The starting design was a nanobody modelled against a helical face of a DUF4363 family protein from Bacillaceae, touching it with both its CDR loops and its framework.

Target sequence: MAKRSLFFVLMILLSGCTTKIGEDVFITQVDELELALDQQDWNQITHYAEELKTVYQDEKWKIQLIGDEGEYEGLLESINKLIAATKEKDIKNVRMELASTKTLIEDIYSL

Starting binder: EVQLVESGGGVVQPGGSLRLSCAASGFTISTYNMYWYRQAAGIERELIASINTDGSTNYVDSVKGRFTISRDNSENTMYLQMNSLRAEDTGLYYCTARLALGFRVSGEQLLYWGQGTLVTVSS

Co-folded model of the target and the binder:
Amino acid sequence: MAKRSLFFVLMILLSGCTTKIGEDVFITQVDELELALDQQDWNQITHYAEELKTVYQDEKWKIQLIGDEGEYEGLLESINKLIAATKEKDIKNVRMELASTKTLIEDIYSL
Amino acid sequence: EVQLVESGGGVVQPGGSLRLSCAASGFTISTYNMYWYRQAAGIERELIASINTDGSTNYVDSVKGRFTISRDNSENTMYLQMNSLRAEDTGLYYCTARLALGFRVSGEQLLYWGQGTLVTVSS
């Protein structure tokens, strides 16, 4: 019990560093998308939004370790709305959904 | 060992120029999108320039026309040429590498950060 409990505590502490790196993977993708929005290059904007969904799918197993189901399902829903807004070239809605997406990312990693 | 190391920071007068370098070791940058961030004291870090694996670039408006990002995959190094420096450009400059999605393979790290190099623009 004590040895296995110490191992789990050490894994949780190491996950703290992994959690920061995981958040930064999302945040740097959000930053890149925000920069593309300023250029109004809709091919890049849509591409980066779709990449954000790919990042979510790649990181989902880590998010499930640290977040609750409502948070990571809400993040996926926000990303899907973001992609839809980019395909409609609705820049106002893209900015709104991107802000929501960023907030959800920060909430998931704020343990 | 894997790392990004920034260099070229220093103290410069307004209107001056600096060239920052970001040298990668332990991995090759050819499959990575590369980024410069800066962080002024008391402010959140800001993405200021990016360069993709295909060489395409983006800049935030405040540096556009003054800063040029470039990469040299044969030297495994990214650069930031900073011209017409202003006091508001003062800050800690970080480079970042993110694995391009078309090159994701098992075991490769998605994101690397450098430690930062300090740029001070003062009269």

Residues are numbered sequentially along each chain, not by an antibody scheme. At the center of the interface, binder Arg98 in CDR3 formed a salt bridge with target Glu32 and hydrogen bonds with Thr28 and Gln29, while binder Tyr35 in CDR1 also hydrogen-bonded to Glu32. The framework's Tyr37, Arg45, Leu47 and Trp113 lined the target from Asp24 to Leu35. To one side, CDR2 met target Leu35 and Tyr48; to the other, CDR3 covered Asp24 and Val25 and reached Glu51, Thr54 and Asp58.

All structures and binding effects here were computed, and would need experiments to confirm them.

Introduced into the binder, Tyr35Phe/Arg98Gln gave a predicted affinity far below that of the parent, meaning the best design so far. Phenylalanine lacks the hydroxyl that tyrosine offered target Glu32, and glutamine cannot replace arginine's salt bridge to the same residue. The variant could not be placed reliably on the target, and either substitution may have been responsible.

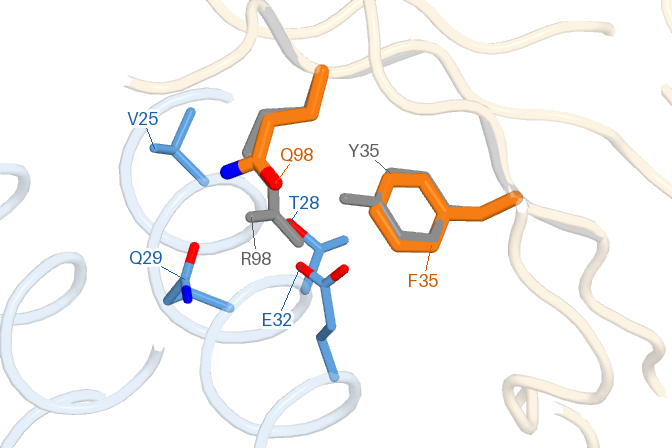
Tyr35Phe/Arg98Gln laid onto the parent's pose by target Thr28, Gln29 and Glu32, with old side chains in gray, new ones in orange and target residues in blue. Dashes in these pictures mark polar contacts in a single prediction; a bond that most other predictions lack is treated as absent in the text.

Tyr59Leu/Arg98Tyr greatly destabilized the modelled complex. Binder Tyr59 had only grazed target Leu35 and Gln39, whereas Arg98 had been closely engaged with Thr28, Gln29 and Glu32. That made losing the arginine the likelier cause, although there was no dependable structure to inspect.

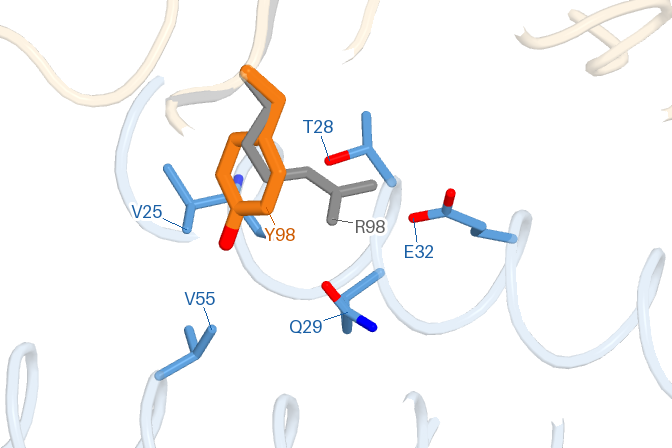
Arg98Tyr overlaid on the parent's pose near target Thr28, Gln29, Glu32 and Val55.

With Ser56Arg/Asn58Phe, predicted binding dropped sharply. In the parent's CDR2, Ser56 had brushed target Gln44 and Asn58 had rested against Leu35. Both replacements were much larger and might have crowded this edge, but the variant's placement was too uncertain to tell.

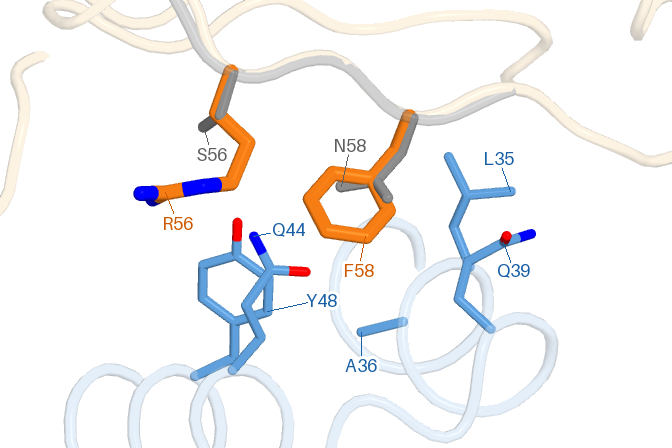
Ser56Arg/Asn58Phe superimposed on the parent's pose beside target Leu35, Gln39, Gln44 and Tyr48.

Computed binding strength for Leu101Pro/Gly102Lys was far lower than for the parent. Binder Leu101 had lain against target Glu51 and Thr54, while Gly102 made no lasting contact. Adding proline and removing glycine both restrict a backbone, so CDR3 may have lost a shape it needed. No convincing bound arrangement emerged.

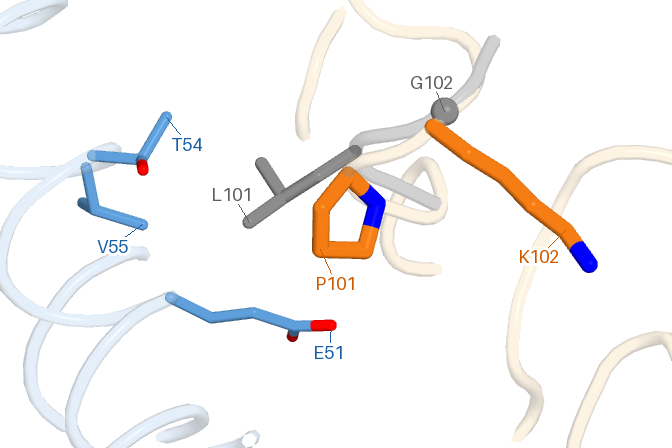
Leu101Pro/Gly102Lys laid onto the parent's pose next to target Glu51, Thr54 and Val55.

Putting Ser50Asp/Leu111Arg into the binder severely compromised its expected affinity. Binder Ser50 had skimmed target Leu35, and Leu111 had covered Asp24 and Val25. Each substitution brought a charge close to a nonpolar target side chain, a plausible cost, though without a trustworthy pose the new contacts were unknown.

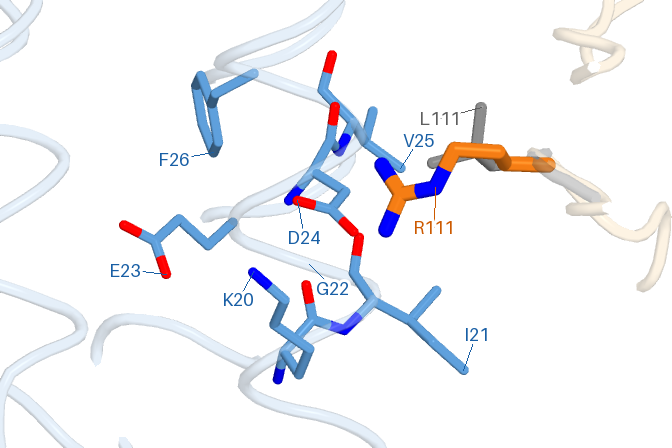
Leu111Arg overlaid on the parent's pose beside target Lys20 through Phe26.

Arg104Lys/Leu111Val left the predicted stability of the complex about the same. Binder Lys104 kept the salt bridge to target Asp58, and Val111 still touched Asp24 and Val25, so both seemed able to do their predecessors' main jobs. Elsewhere, binder Gln109 gained contact with target Ile21, while Tyr37 lost its packing against Thr28 and Arg45 its salt bridge to Asp24. The parent was retained.

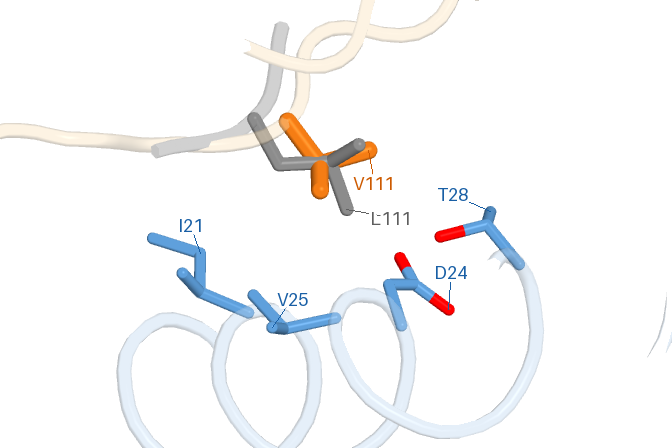
Leu111Val with target Ile21, Asp24, Val25 and Thr28.

When Leu110Phe was tried, modelled binding fell. Binder Leu110 had sat against target Val25, and with phenylalanine there the complex had no well-defined arrangement. Both side chains are hydrophobic, which suggested that the ring's size or shape was the problem.

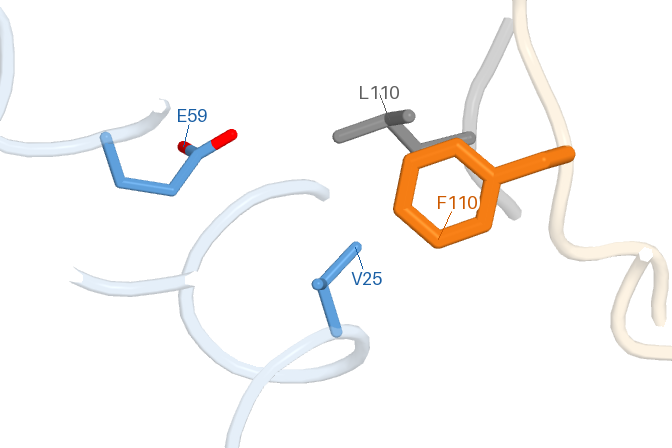
Leu110Phe near target Val25 and Glu59.

Predicted binding for Tyr59Arg was stronger than for the parent, and this variant took its place. Like the tyrosine, the arginine made only glancing contact with target Leu35 and Gln39, so its own contacts did not explain the gain. Neighboring binder Val60 now leaned on Leu35, however, and an added positive charge may have suited this acidic face.

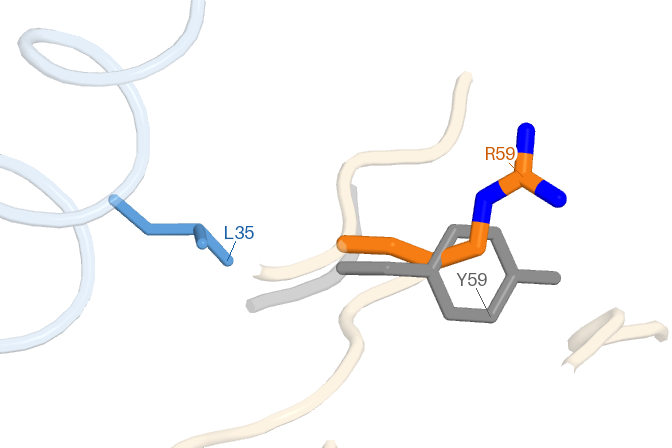
Tyr59Arg beside target Leu35.

Introduced into this new parent, Arg98His/Leu111Tyr gave a much poorer computed affinity. Histidine is shorter than arginine and mostly neutral, so it was unlikely to maintain the links to target Thr28, Gln29 and Glu32. Tyrosine also added bulk where binder Leu111 had met Asp24. No reliable pose resulted, and the two effects could not be separated.

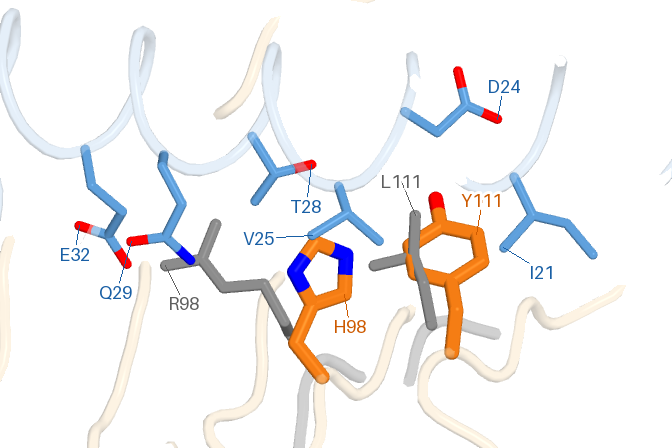
Arg98His/Leu111Tyr with target Asp24, Val25, Thr28, Gln29 and Glu32.

Arg98Ser on its own strongly destabilized the predicted complex, leaving the binder without a clear placement. Serine has neither the charge to pair with target Glu32 nor the reach to span Thr28 and Gln29. This variant isolated position 98, and suggested that losing the arginine could have been enough to sink the earlier pairs that removed it.

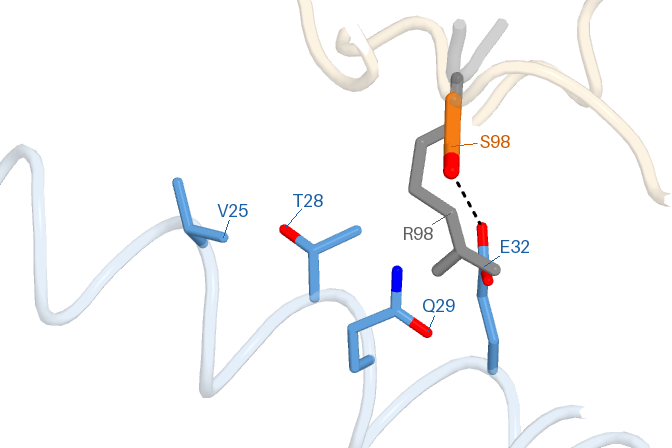
Arg98Ser facing target Val25, Thr28, Gln29 and Glu32.

With Asn58Leu/Gly102Glu, modelled binding rose, and both substitutions were carried forward. Where binder Asn58 had packed only against target Leu35, leucine also reached Ala36, Gln39 and Tyr48, a largely nonpolar patch suited to its side chain. Glu102, like the glycine, had no stable partner, though adjacent Leu101 gained contact with target Val55. The contacts pointed toward Leu58 without excluding a contribution from Glu102.

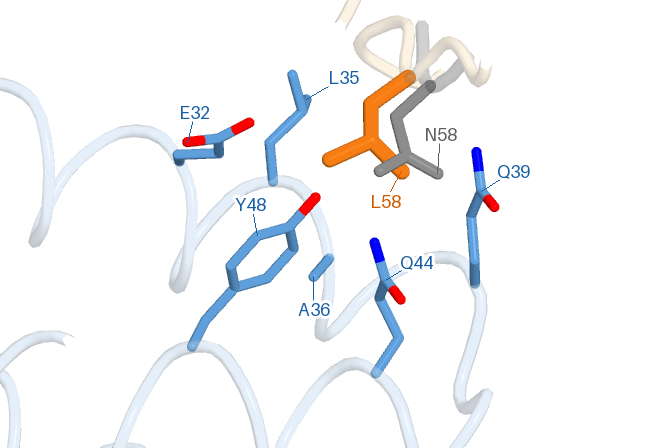
Asn58Leu among target Leu35, Ala36, Gln39 and Tyr48.

Binding for Leu58Asn/Leu101Tyr was predicted to be weaker than for the updated parent. Binder Asn58 hydrogen-bonded to target Gln44 but gave up Ala36 and Tyr48, and Tyr101 kept Thr54 while losing Glu51 and Val55. The changes extended to the center, where target Glu32 lost its salt bridge with binder Arg98 and its contact with Leu47.

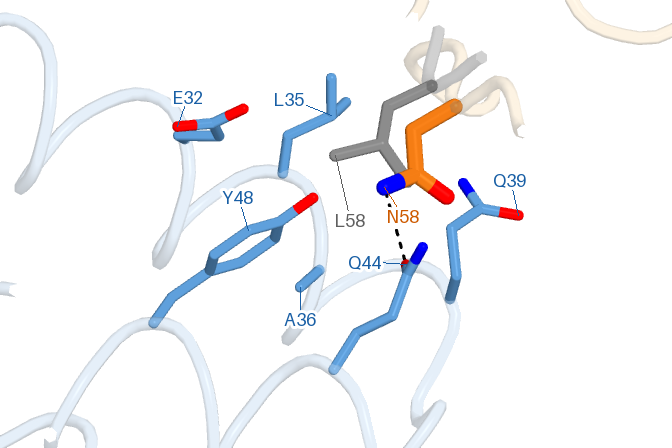
Leu58Asn with target Leu35, Ala36, Gln39, Gln44 and Tyr48.

Placing Arg104Tyr in the binder roughly conserved its predicted affinity, and the parent stayed. The salt bridge to target Asp58 gave way to packing against the same residue, and binder Leu111 regained contact with Val25. This charge pair therefore appeared replaceable, perhaps because water weakens salt bridges at an interface's edge.

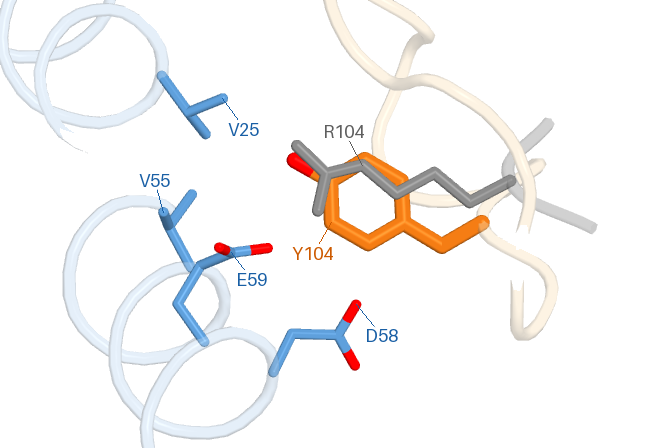
Arg104Tyr near target Val55, Asp58 and Glu59.

Leu58Asn/Arg59Tyr destabilized the computed complex. With both CDR2 positions back to their starting residues, binder Asn58 touched only target Leu35, and Tyr59 hardly reached it. Binder Val60 also lost Leu35, and Leu47 lost Glu32. Since binder Glu102 was still present, it evidently could not sustain the earlier gains alone.

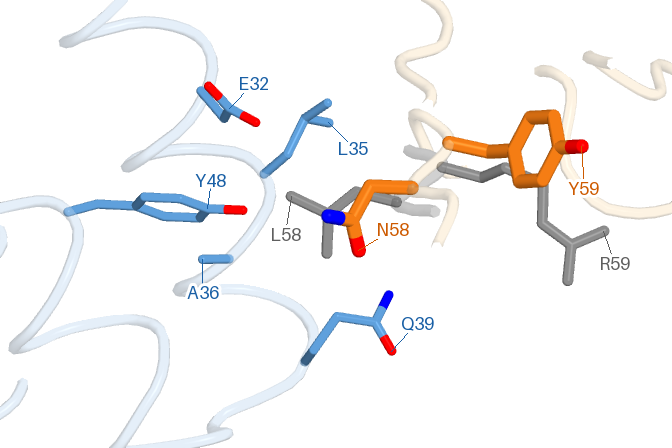
Leu58Asn/Arg59Tyr beside target Glu32, Leu35, Ala36, Gln39 and Tyr48.

When Ser50Met was tried, predicted binding held about steady, and the substitution was not kept. Methionine pressed against target Glu32 and Leu35, which serine had only brushed. Meanwhile binder Leu101 lost its packing against Val55, as did Trp113 against Asp24, so the gains and losses may have cancelled.

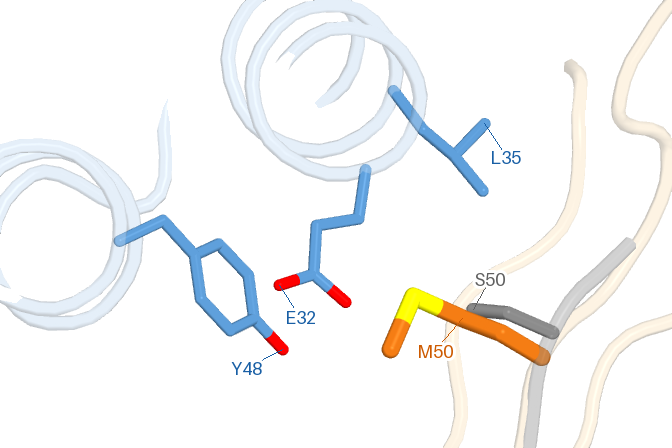
Ser50Met with target Glu32, Leu35 and Tyr48.

Modelled binding strength for Leu58Gln/Leu101Tyr was far below the parent's. Binder Gln58 retained target Leu35 and Gln39 but not Ala36 or Tyr48, and Tyr101 lost Val55. Binder Arg98 gained a hydrogen bond to the Val25 backbone and Leu111 reached Thr28, but target Glu32 again lost its Arg98 salt bridge and Leu47 contact. That bridge broke in both Tyr101 variants yet survived Leu58Asn/Arg59Tyr, hinting that tyrosine at 101 shifted CDR3.

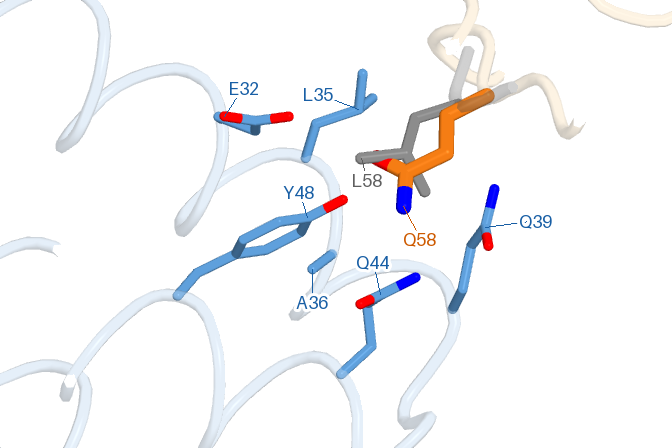
Leu58Gln among target Glu32, Leu35, Ala36, Gln39 and Tyr48.

Introduced together, Arg59Met/Leu101His gave about the same expected affinity, leaving the parent in place. The backbone of binder Met59 hydrogen-bonded to target Gln39, His101 kept only Thr54, and Leu111 picked up Val25. Reduced packing at 101 thus seemed tolerable here, where the Arg98 salt bridge survived, although the new contacts may have compensated.

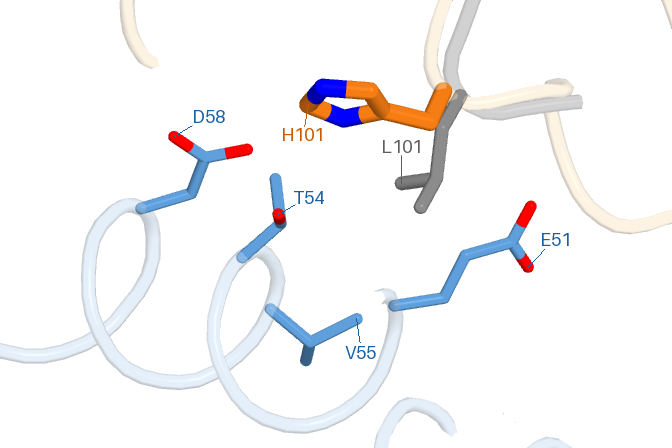
Leu101His next to target Glu51, Thr54, Val55 and Asp58.

Tyr35Leu/Glu108Ala greatly stabilized the predicted complex, and both substitutions were kept. The binder's new Leu35 still packed against target Glu32 but could not hydrogen-bond to it. Binder Ser50 now supplied such a bond, and both Ser50 and Leu58 packed against the glutamate, while Leu58 lost its packing against Gln39, and Arg98 against Thr28. The smaller residue at 35 may have let the binder close in around Glu32. Position 108 had no persistent contact before or after, but removing a negative charge could also have helped against an acidic surface, so neither substitution could be credited alone.

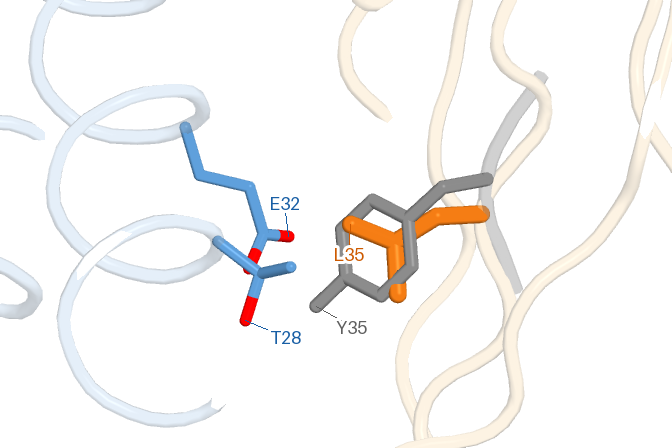
Binder substitution Tyr35Leu beside target Thr28 and Glu32.

That variant was the best design overall. It carried Tyr35Leu/Asn58Leu/Tyr59Arg/Gly102Glu/Glu108Ala, had a confidently modelled interface, and was predicted to bind far better than the starting design.

Final binder: EVQLVESGGGVVQPGGSLRLSCAASGFTISTYNMLWYRQAAGIERELIASINTDGSTLRVDSVKGRFTISRDNSENTMYLQMNSLRAEDTGLYYCTARLALEFRVSGAQLLYWGQGTLVTVSS

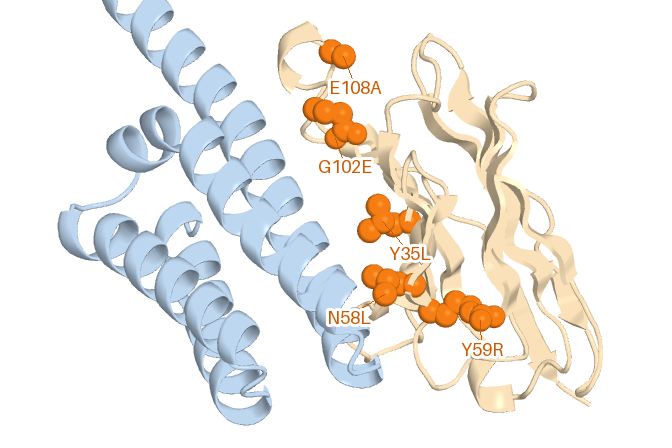
The whole final complex, with the target in pale blue, the binder in pale orange and side chains that differ from the start as orange spheres.

Against this target, the predictions favored a binder organized around target Glu32. The clearest requirement was arginine at binder position 98, long and charged enough to pair with that glutamate while hydrogen-bonding to Thr28 and Gln29. Around it, the best design placed leucine at 35, a hydrogen-bonding serine at 50, and leucine at 58 against the target's Leu35, Ala36 and Tyr48, though each of those binder leucines arrived with a second substitution. Arginine was preferred to tyrosine at 59.

Farther out, the models favored aliphatic side chains at binder positions 110 and 111 over target Val25, and retained leucine at 101 against Glu51, Thr54 and Val55. Position 104 was permissive, accepting arginine, lysine or tyrosine. Binder Tyr37, Leu47, Asn52 and Trp113 also supported the interface but were never varied.

The predictions argued most directly against replacing binder Arg98 or putting phenylalanine at 110. On the weaker evidence of paired substitutions, they also disfavored polar amides or phenylalanine at 58, proline or tyrosine at 101, aspartate at 50, and arginine or tyrosine at 111.